# Tuning a minibinder against a DUF4145 protein

The target is a DUF4145 domain-containing protein from an unclassified Mesorhizobium.

Target sequence: MATLPGTQTTQITSGLRDAPVEGDYTPKFRKTKFKCPRCPVIAAQTWTVPYKKEHKQFNQKLVALDEQISDLGISQCVACGGRSLWFEGTLVYPSQSGDHPIPQDLPPQLQKDFEEAAAVAAASPRAAAALLRMCIEGLCKFAAQKDNFNDAVYELEKQGVPTQITVAMDVVRMTGNEALHASRLYGTDDATTVSILFRLANSIVQWAITDKKQLEGLVAEIGSERFAKNAAARQRNAEKAARAGS

Starting binder: MKKKEVTIKSELKKLPKSLLLRIIASGYKGELGSEEEAKKIIKKIFSKSSKENVIDYIEKNFLFIEIKQ

Computed backbone of the complex, before any changes:
Amino acid sequence: MATLPGTQTTQITSGLRDAPVEGDYTPKFRKTKFKCPRCPVIAAQTWTVPYKKEHKQFNQKLVALDEQISDLGISQCVACGGRSLWFEGTLVYPSQSGDHPIPQDLPPQLQKDFEEAAAVAAASPRAAAALLRMCIEGLCKFAAQKDNFNDAVYELEKQGVPTQITVAMDVVRMTGNEALHASRLYGTDDATTVSILFRLANSIVQWAITDKKQLEGLVAEIGSERFAKNAAARQRNAEKAARAGS
Amino acid sequence: MKKKEVTIKSELKKLPKSLLLRIIASGYKGELGSEEEAKKIIKKIFSKSSKENVIDYIEKNFLFIEIKQ
């Protein structure tokens, strides 16, 4: 009955081992060439690794046993000289905030938590997630003008918050059928969780604050008469006969 | 063996204390048991230490060596 597997007996064996991934210059720990985290160049990277010091007398390289301070390392770009820090196989400095821009319209008292989360995200996803949950909770309360997070989420839903944001809020709130406490560290928080939380925070700021400010500014700049003329034009397209007076 | 030692104090200052403690714990997890046991012990040892003292500990007890050869 194993005839179906037999039709693929000579599959797959060589391609994975022989073929480098073309154009894979994604930064990775201990890789010798990649897109620099500090400058726009794909460049060679030199590596510095830590060894534990032993207090022995003939030289400190007796720690030359690879003391594996567990994937801690520093890369230095040959092109710009900039250094990057790596821990547990991931880039921890500089922050990759370019993938998750820090919103300028975030209320000032939340900006510190957001910036700290961005700075620590690669190095301690649990710490970043805790900071981001605190930030998201405060942001929702601010935007909805509610003291309770669940009331704030309900109010934002009434205001028409996009569905993908409400779904992400539910995922953040209800992991494991229990409300997560914003200030608590959770062992299940990983880089994926952190990426979602950053995207959620940015989406809420964009929708609830930035887009609102931009629309209000545009209306003020253009004036109500211009909006009235545009509304009238759209109504004329719907009616056609209304143009006799204009 | 010719090794170029590198000073990274300025880069360490950009990390929070909690991560600096995890770095220390990672360096000693073999001596302190499991990774979780090492984290717990190191957190307790440095609970009242300033971030600057934690950074100084890392610089004193770890060598950062450029890999060129």

Structures and binding effects here are a model's predictions, presumably sensible estimates, and none has been measured.

## Helices and the pairing strand

What does p.Tyr57Trp do in the binder's fourth helix?

Result: Predicted binding improves, and this mutant becomes the baseline. Neither ring makes lasting contact with the target, so the contacts leave the gain unexplained.

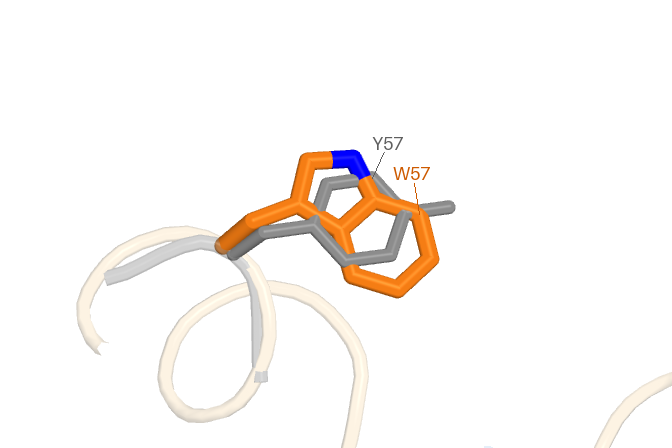
p.Tyr57Trp, old side chain gray and new orange, with no target residue (blue in other close-ups) near enough to draw. Dashes in these pictures mark polar contacts in a single prediction; the description keeps to bonds found in a majority of the models.

How do p.Glu11Gly and p.Phe64Met fare together?

Result: Predicted affinity falls sharply. In the baseline, first-helix Glu11 rests against target Arg83 and Leu85, while Phe64, on the binder's strand, covers target Pro50, Leu72 and Ile74. The mutant cannot be placed reliably. Losing a side chain at 11 or a rigid ring at 64 could each be responsible.

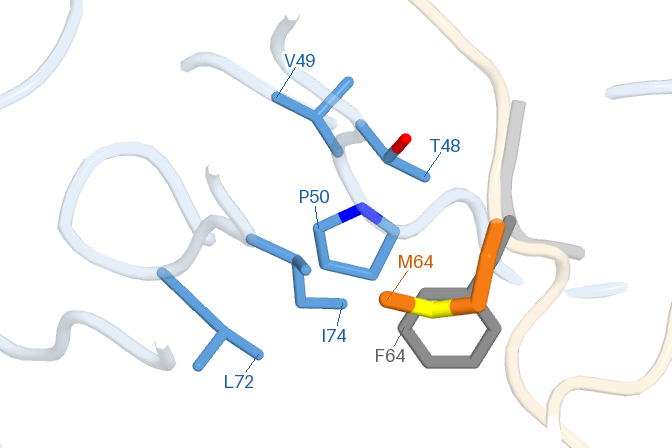
p.Phe64Met with target Pro50, Leu72 and Ile74.

What about p.Lys29Pro in the second helix?

Result: The change is expected to hurt. Lys29 only grazes target Gln68, proline finds no stable partner, and the binder shifts position. Proline cannot donate a backbone hydrogen bond, so it may distort the helix.

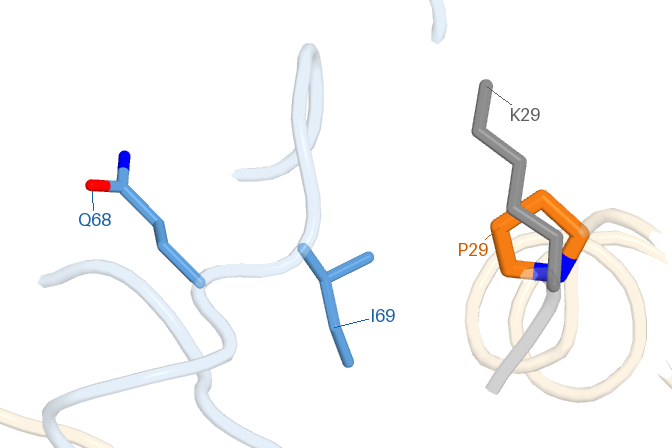
p.Lys29Pro with target Gln68 and Ile69.

What happens with p.Phe62Trp on the binder's strand?

Result: Predicted affinity rises greatly, giving a new baseline. Phenylalanine lies against target Lys52, whereas tryptophan also reaches Pro50 and Ile69. Its broader ring probably covers this nonpolar surface more fully. Target Asp71 also gains a hydrogen bond with binder Ser26 and a salt bridge with binder Lys29.

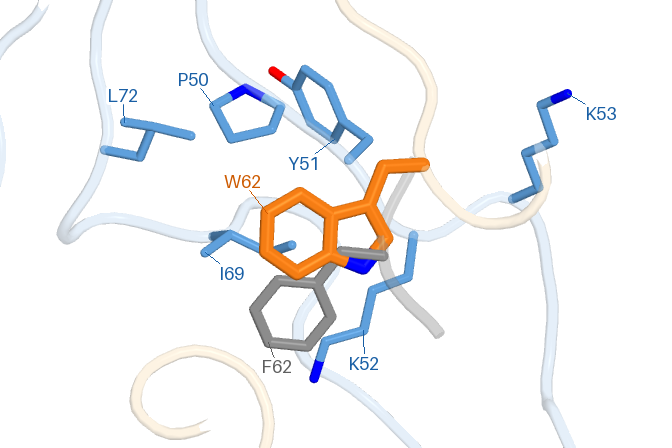
p.Phe62Trp with target Pro50, Lys52 and Ile69.

How does p.Glu31Phe affect the second helix?

Result: Predicted binding is reduced. Glu31 makes a backbone hydrogen bond with target Lys61 and touches Val63, but phenylalanine settles against nothing. Binder Ser26, Tyr28 and Leu32 also lose packing, which new contacts along the binder's strand apparently fail to offset.

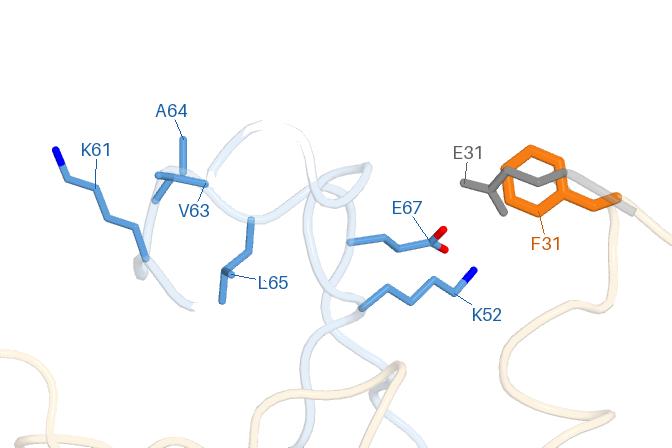
p.Glu31Phe with target Lys61 and Val63.

What follows from pairing p.Ile23Leu with p.Phe64Tyr?

Result: The pair is expected to hurt badly. Second-helix Ile23 normally meets target Leu72 and Phe87, and Phe64 meets Pro50 and Ile74, but the mutant has no dependable binding position. Shifted branching or an added hydroxyl could upset this hydrophobic packing, and the two effects cannot be separated.

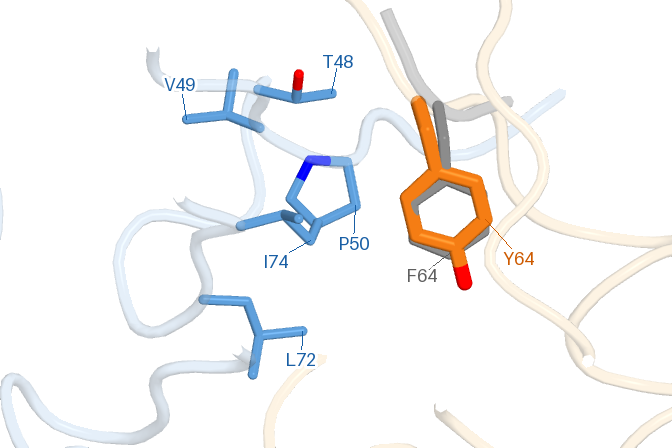
p.Phe64Tyr with target Pro50, Leu72 and Ile74.

## Charged contacts and the rim

What do p.Glu11Asp, p.Pro16Ser and p.Glu35Lys do in combination?

Result: Predicted affinity increases, and all three enter the baseline. Asp11 preserves the salt bridge to target Arg83 and the packing on Leu85. Loop position 16 has no regular partner either way. In the third helix, Glu35 sits near the like-charged target Glu88, whereas Lys35 forms a salt bridge with it. Turning repulsion into attraction plausibly outweighs the packing lost at binder Ile8, Leu15 and Tyr28, though no change is tested alone.

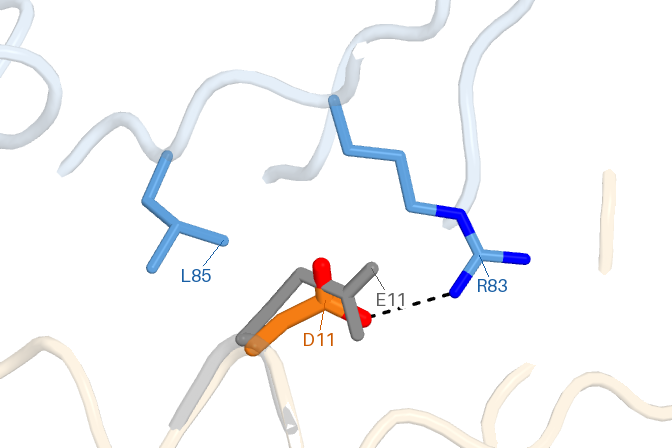
p.Glu11Asp with target Arg83 and Leu85.

Does p.Ile8Val matter in the binder's opening loop?

Result: Predicted binding is essentially unchanged, so the baseline stands. Isoleucine brushes target Ile74 and Arg83. Valine settles onto Ile74, but binder Phe64 loses that same partner, perhaps making an even trade.

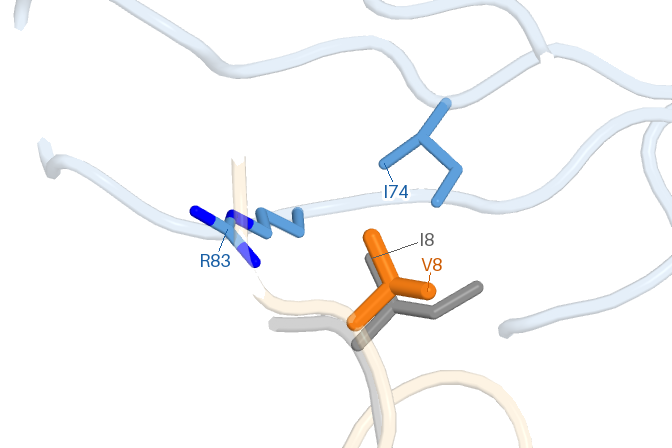
p.Ile8Val with target Ile74 and Arg83.

What about p.Gln69Val at the binder's C-terminus?

Result: Predicted affinity holds about level, and glutamine stays. It scarcely reaches target Thr32, while valine rests on both Thr32 and Trp47. Packing at a chain end may be too loose to contribute much.

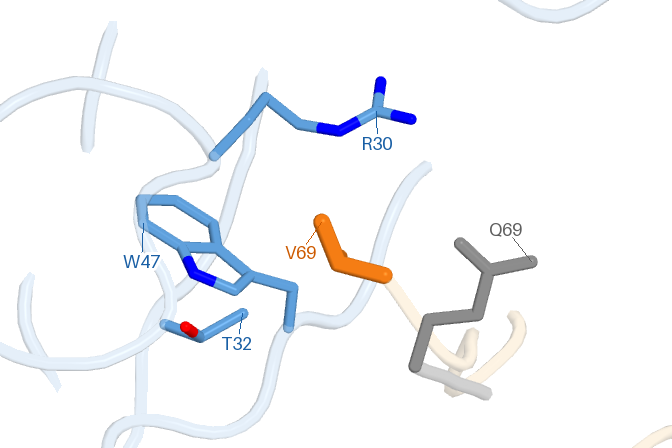
p.Gln69Val with target Thr32 and Trp47.

How does the binder's strand respond to p.Ile65Glu?

Result: The change is expected neither to help nor hurt, and is set aside. Both residues pair backbone to backbone with target Val49 and lie against Tyr51. Binder Ile8 also regains target Ile74. The backbone bond needs no particular side chain, which may explain why a charge is tolerated.

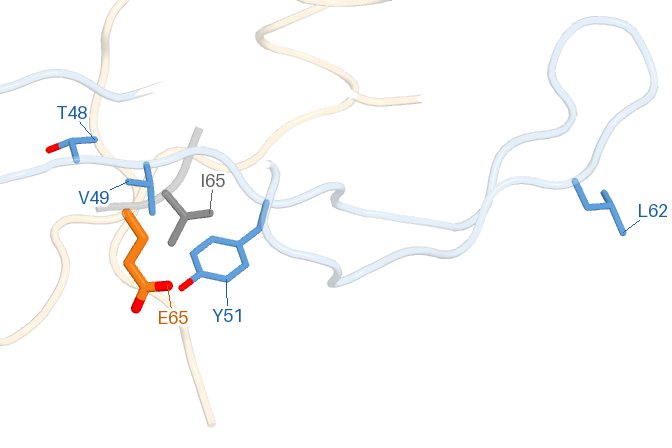
p.Ile65Glu with target Val49 and Tyr51.

What does p.Lys60Tyr do in the fourth helix?

Result: Predicted binding stays much the same, and lysine remains. The backbone hydrogen bond to target Lys53 persists, and the ring adds a contact with His55 that seems worth little.

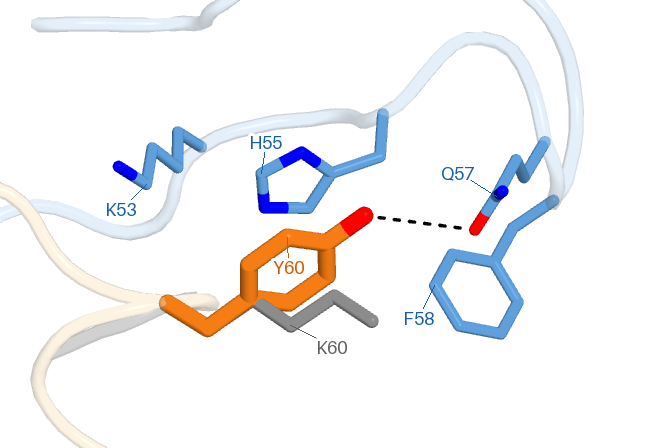
p.Lys60Tyr with target Lys53 and His55.

And p.Lys14His in the first helix?

Result: Predicted affinity hardly moves, leaving the baseline in place. Either side chain leans on target Tyr93, suggesting that this contact does not require lysine. Binder Ile8 picks up target Ile74, and binder Asn61 hydrogen-bonds to target Lys56, without evident benefit.

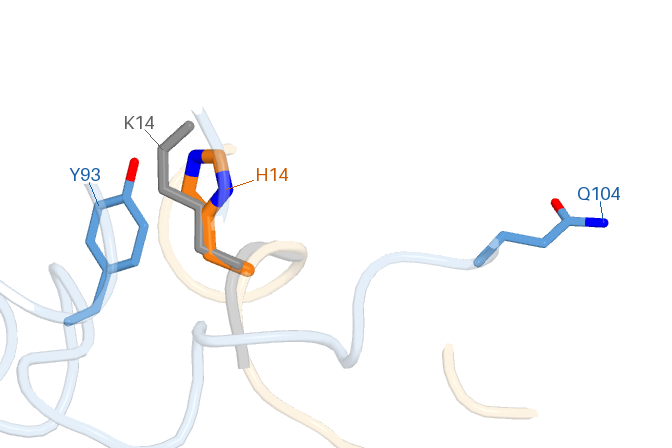
p.Lys14His with target Tyr93.

## The second helix and the target's sheet

What happens when p.Ile8Val accompanies p.Gly27Ala?

Result: The pair is expected to help, and both changes join the baseline. Val8 again takes over target Ile74 from binder Phe64, and binder Asp11 now touches it too. Ala27 keeps glycine's backbone hydrogen bond to target Lys52 and adds a methyl group against Ile69. Since p.Ile8Val alone is neutral, alanine probably makes the difference, by filling a small gap or steadying the second helix.

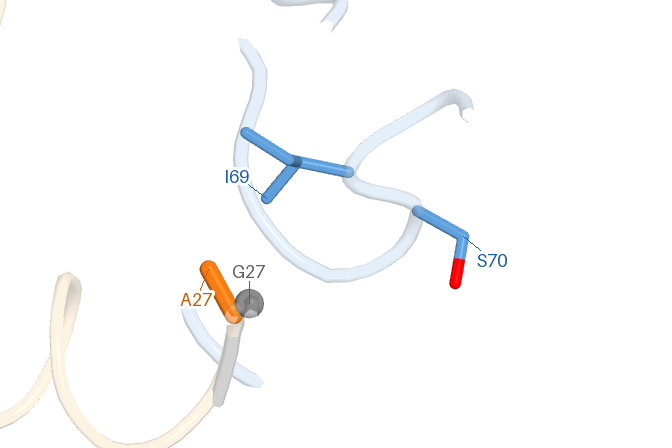
p.Gly27Ala with target Ile69 and Ser70.

How do p.Tyr28Met and p.Phe64Ala perform?

Result: Predicted binding is greatly reduced. Second-helix Tyr28 lies against target Lys52, a contact methionine does not sustain. Phe64 covers target Thr48, Pro50 and Leu72, whereas alanine only skims Thr48, Val49 and Pro50. Binder Trp62 loses Pro50 too. Removing both rings probably leaves too little surface buried.

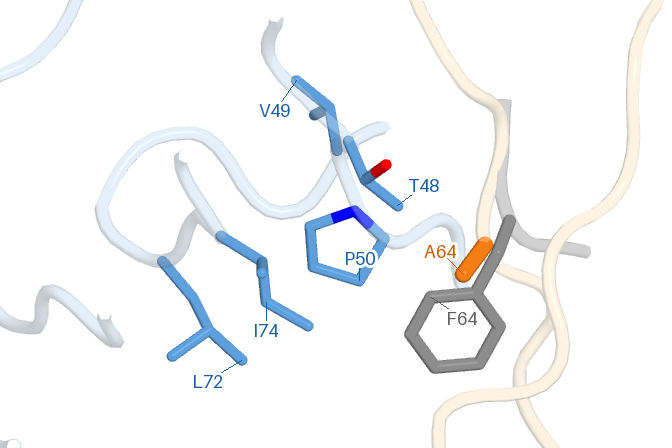
p.Phe64Ala with target Thr48, Pro50 and Leu72.

What comes of p.Arg22His with p.Phe64Arg?

Result: Predicted affinity decreases steeply. In the second helix, His22 keeps arginine's contact with target Phe87 but drops the salt bridge to Glu88. Arg64 retains only target Thr48, giving up Pro50 and Leu72. Binder Trp62 and Ile67 also lose packing on target Pro50 and Trp47, respectively. Both the missing bridge and a charge on a nonpolar patch may contribute.

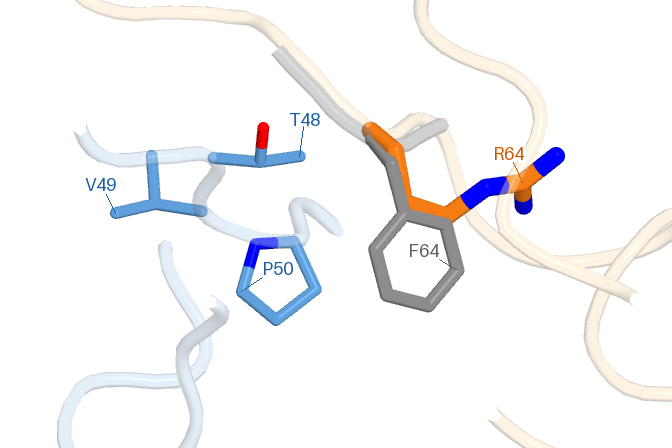
p.Phe64Arg with target Thr48, Val49 and Pro50.

What is the combined effect of p.Lys29Arg, p.Phe64Glu and p.Ile65Val?

Result: Predicted binding is far weaker. Arg29 bridges to target Asp71, where lysine now has no lasting partner, and Val65 keeps isoleucine's contacts. Glu64 holds target Thr48 and bridges to Arg83, but abandons Pro50 and Leu72. Binder Val6, Thr7 and Asp11 lose contacts as well. The new salt bridges, including one from binder Glu5 to target Lys53, apparently cannot replace the lost packing.

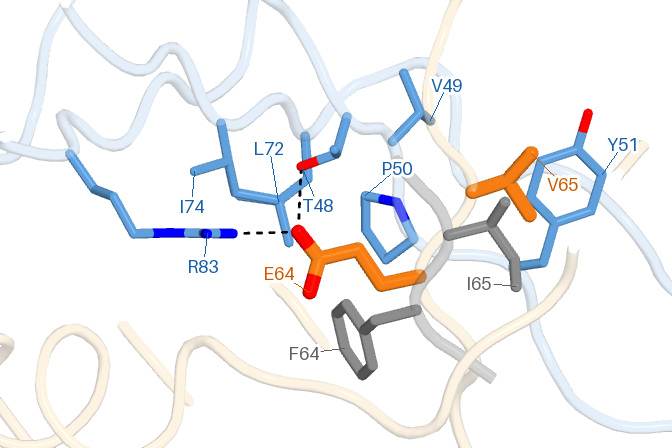
p.Phe64Glu and p.Ile65Val with target Pro50, Tyr51, Leu72 and Arg83.

## The whole interface

The best design carries p.Ile8Val, p.Glu11Asp, p.Pro16Ser, p.Gly27Ala, p.Glu35Lys, p.Tyr57Trp and p.Phe62Trp. Its interface is confidently modelled, and its predicted binding is much stronger than the starting binder's.

Final binder: MKKKEVTVKSDLKKLSKSLLLRIIASAYKGELGSKEEAKKIIKKIFSKSSKENVIDWIEKNWLFIEIKQ

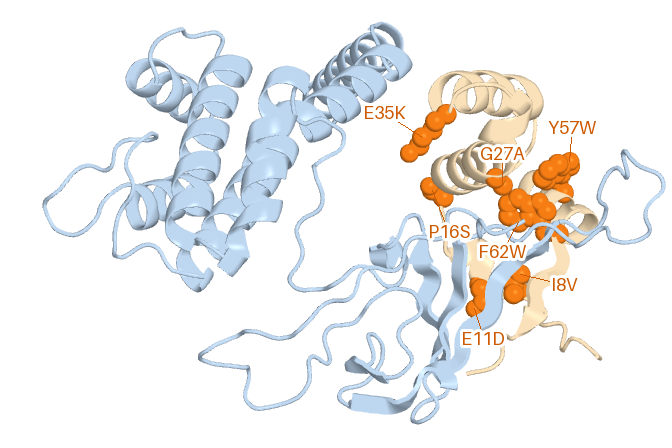
The final complex, target pale blue and binder pale orange, with side chains that differ from the start as orange spheres.

## What this target wants

The predictions favor a binder that extends the target's sheet, with residues 61, 63, 65 and 67 pairing through their backbones with target Lys53, Tyr51, Val49 and Trp47. Two aromatics sit along that strand: tryptophan at 62, over target Pro50, Lys52 and Ile69, and phenylalanine at 64, over Thr48, Pro50 and Leu72. Every mutant lacking Phe64 fares much worse. Each carries other changes too, but the pattern argues for keeping it.

In the second helix, the favored design has hydrophobic Leu19 and Ile23 against target Phe87, a small alanine at 27 and Tyr28 against target Lys52. Its charges complement the target's, with an acid at binder position 11 facing Arg83, and binder Arg22 and Lys35 facing Glu88. Tryptophan at 57 is also preferred, for no clear reason.

The substitutions tried alone at 8, 14, 60, 65 and 69 make little predicted difference. The models argue against proline at 29, phenylalanine at 31, and trading the nonpolar packing at 64 for a charge.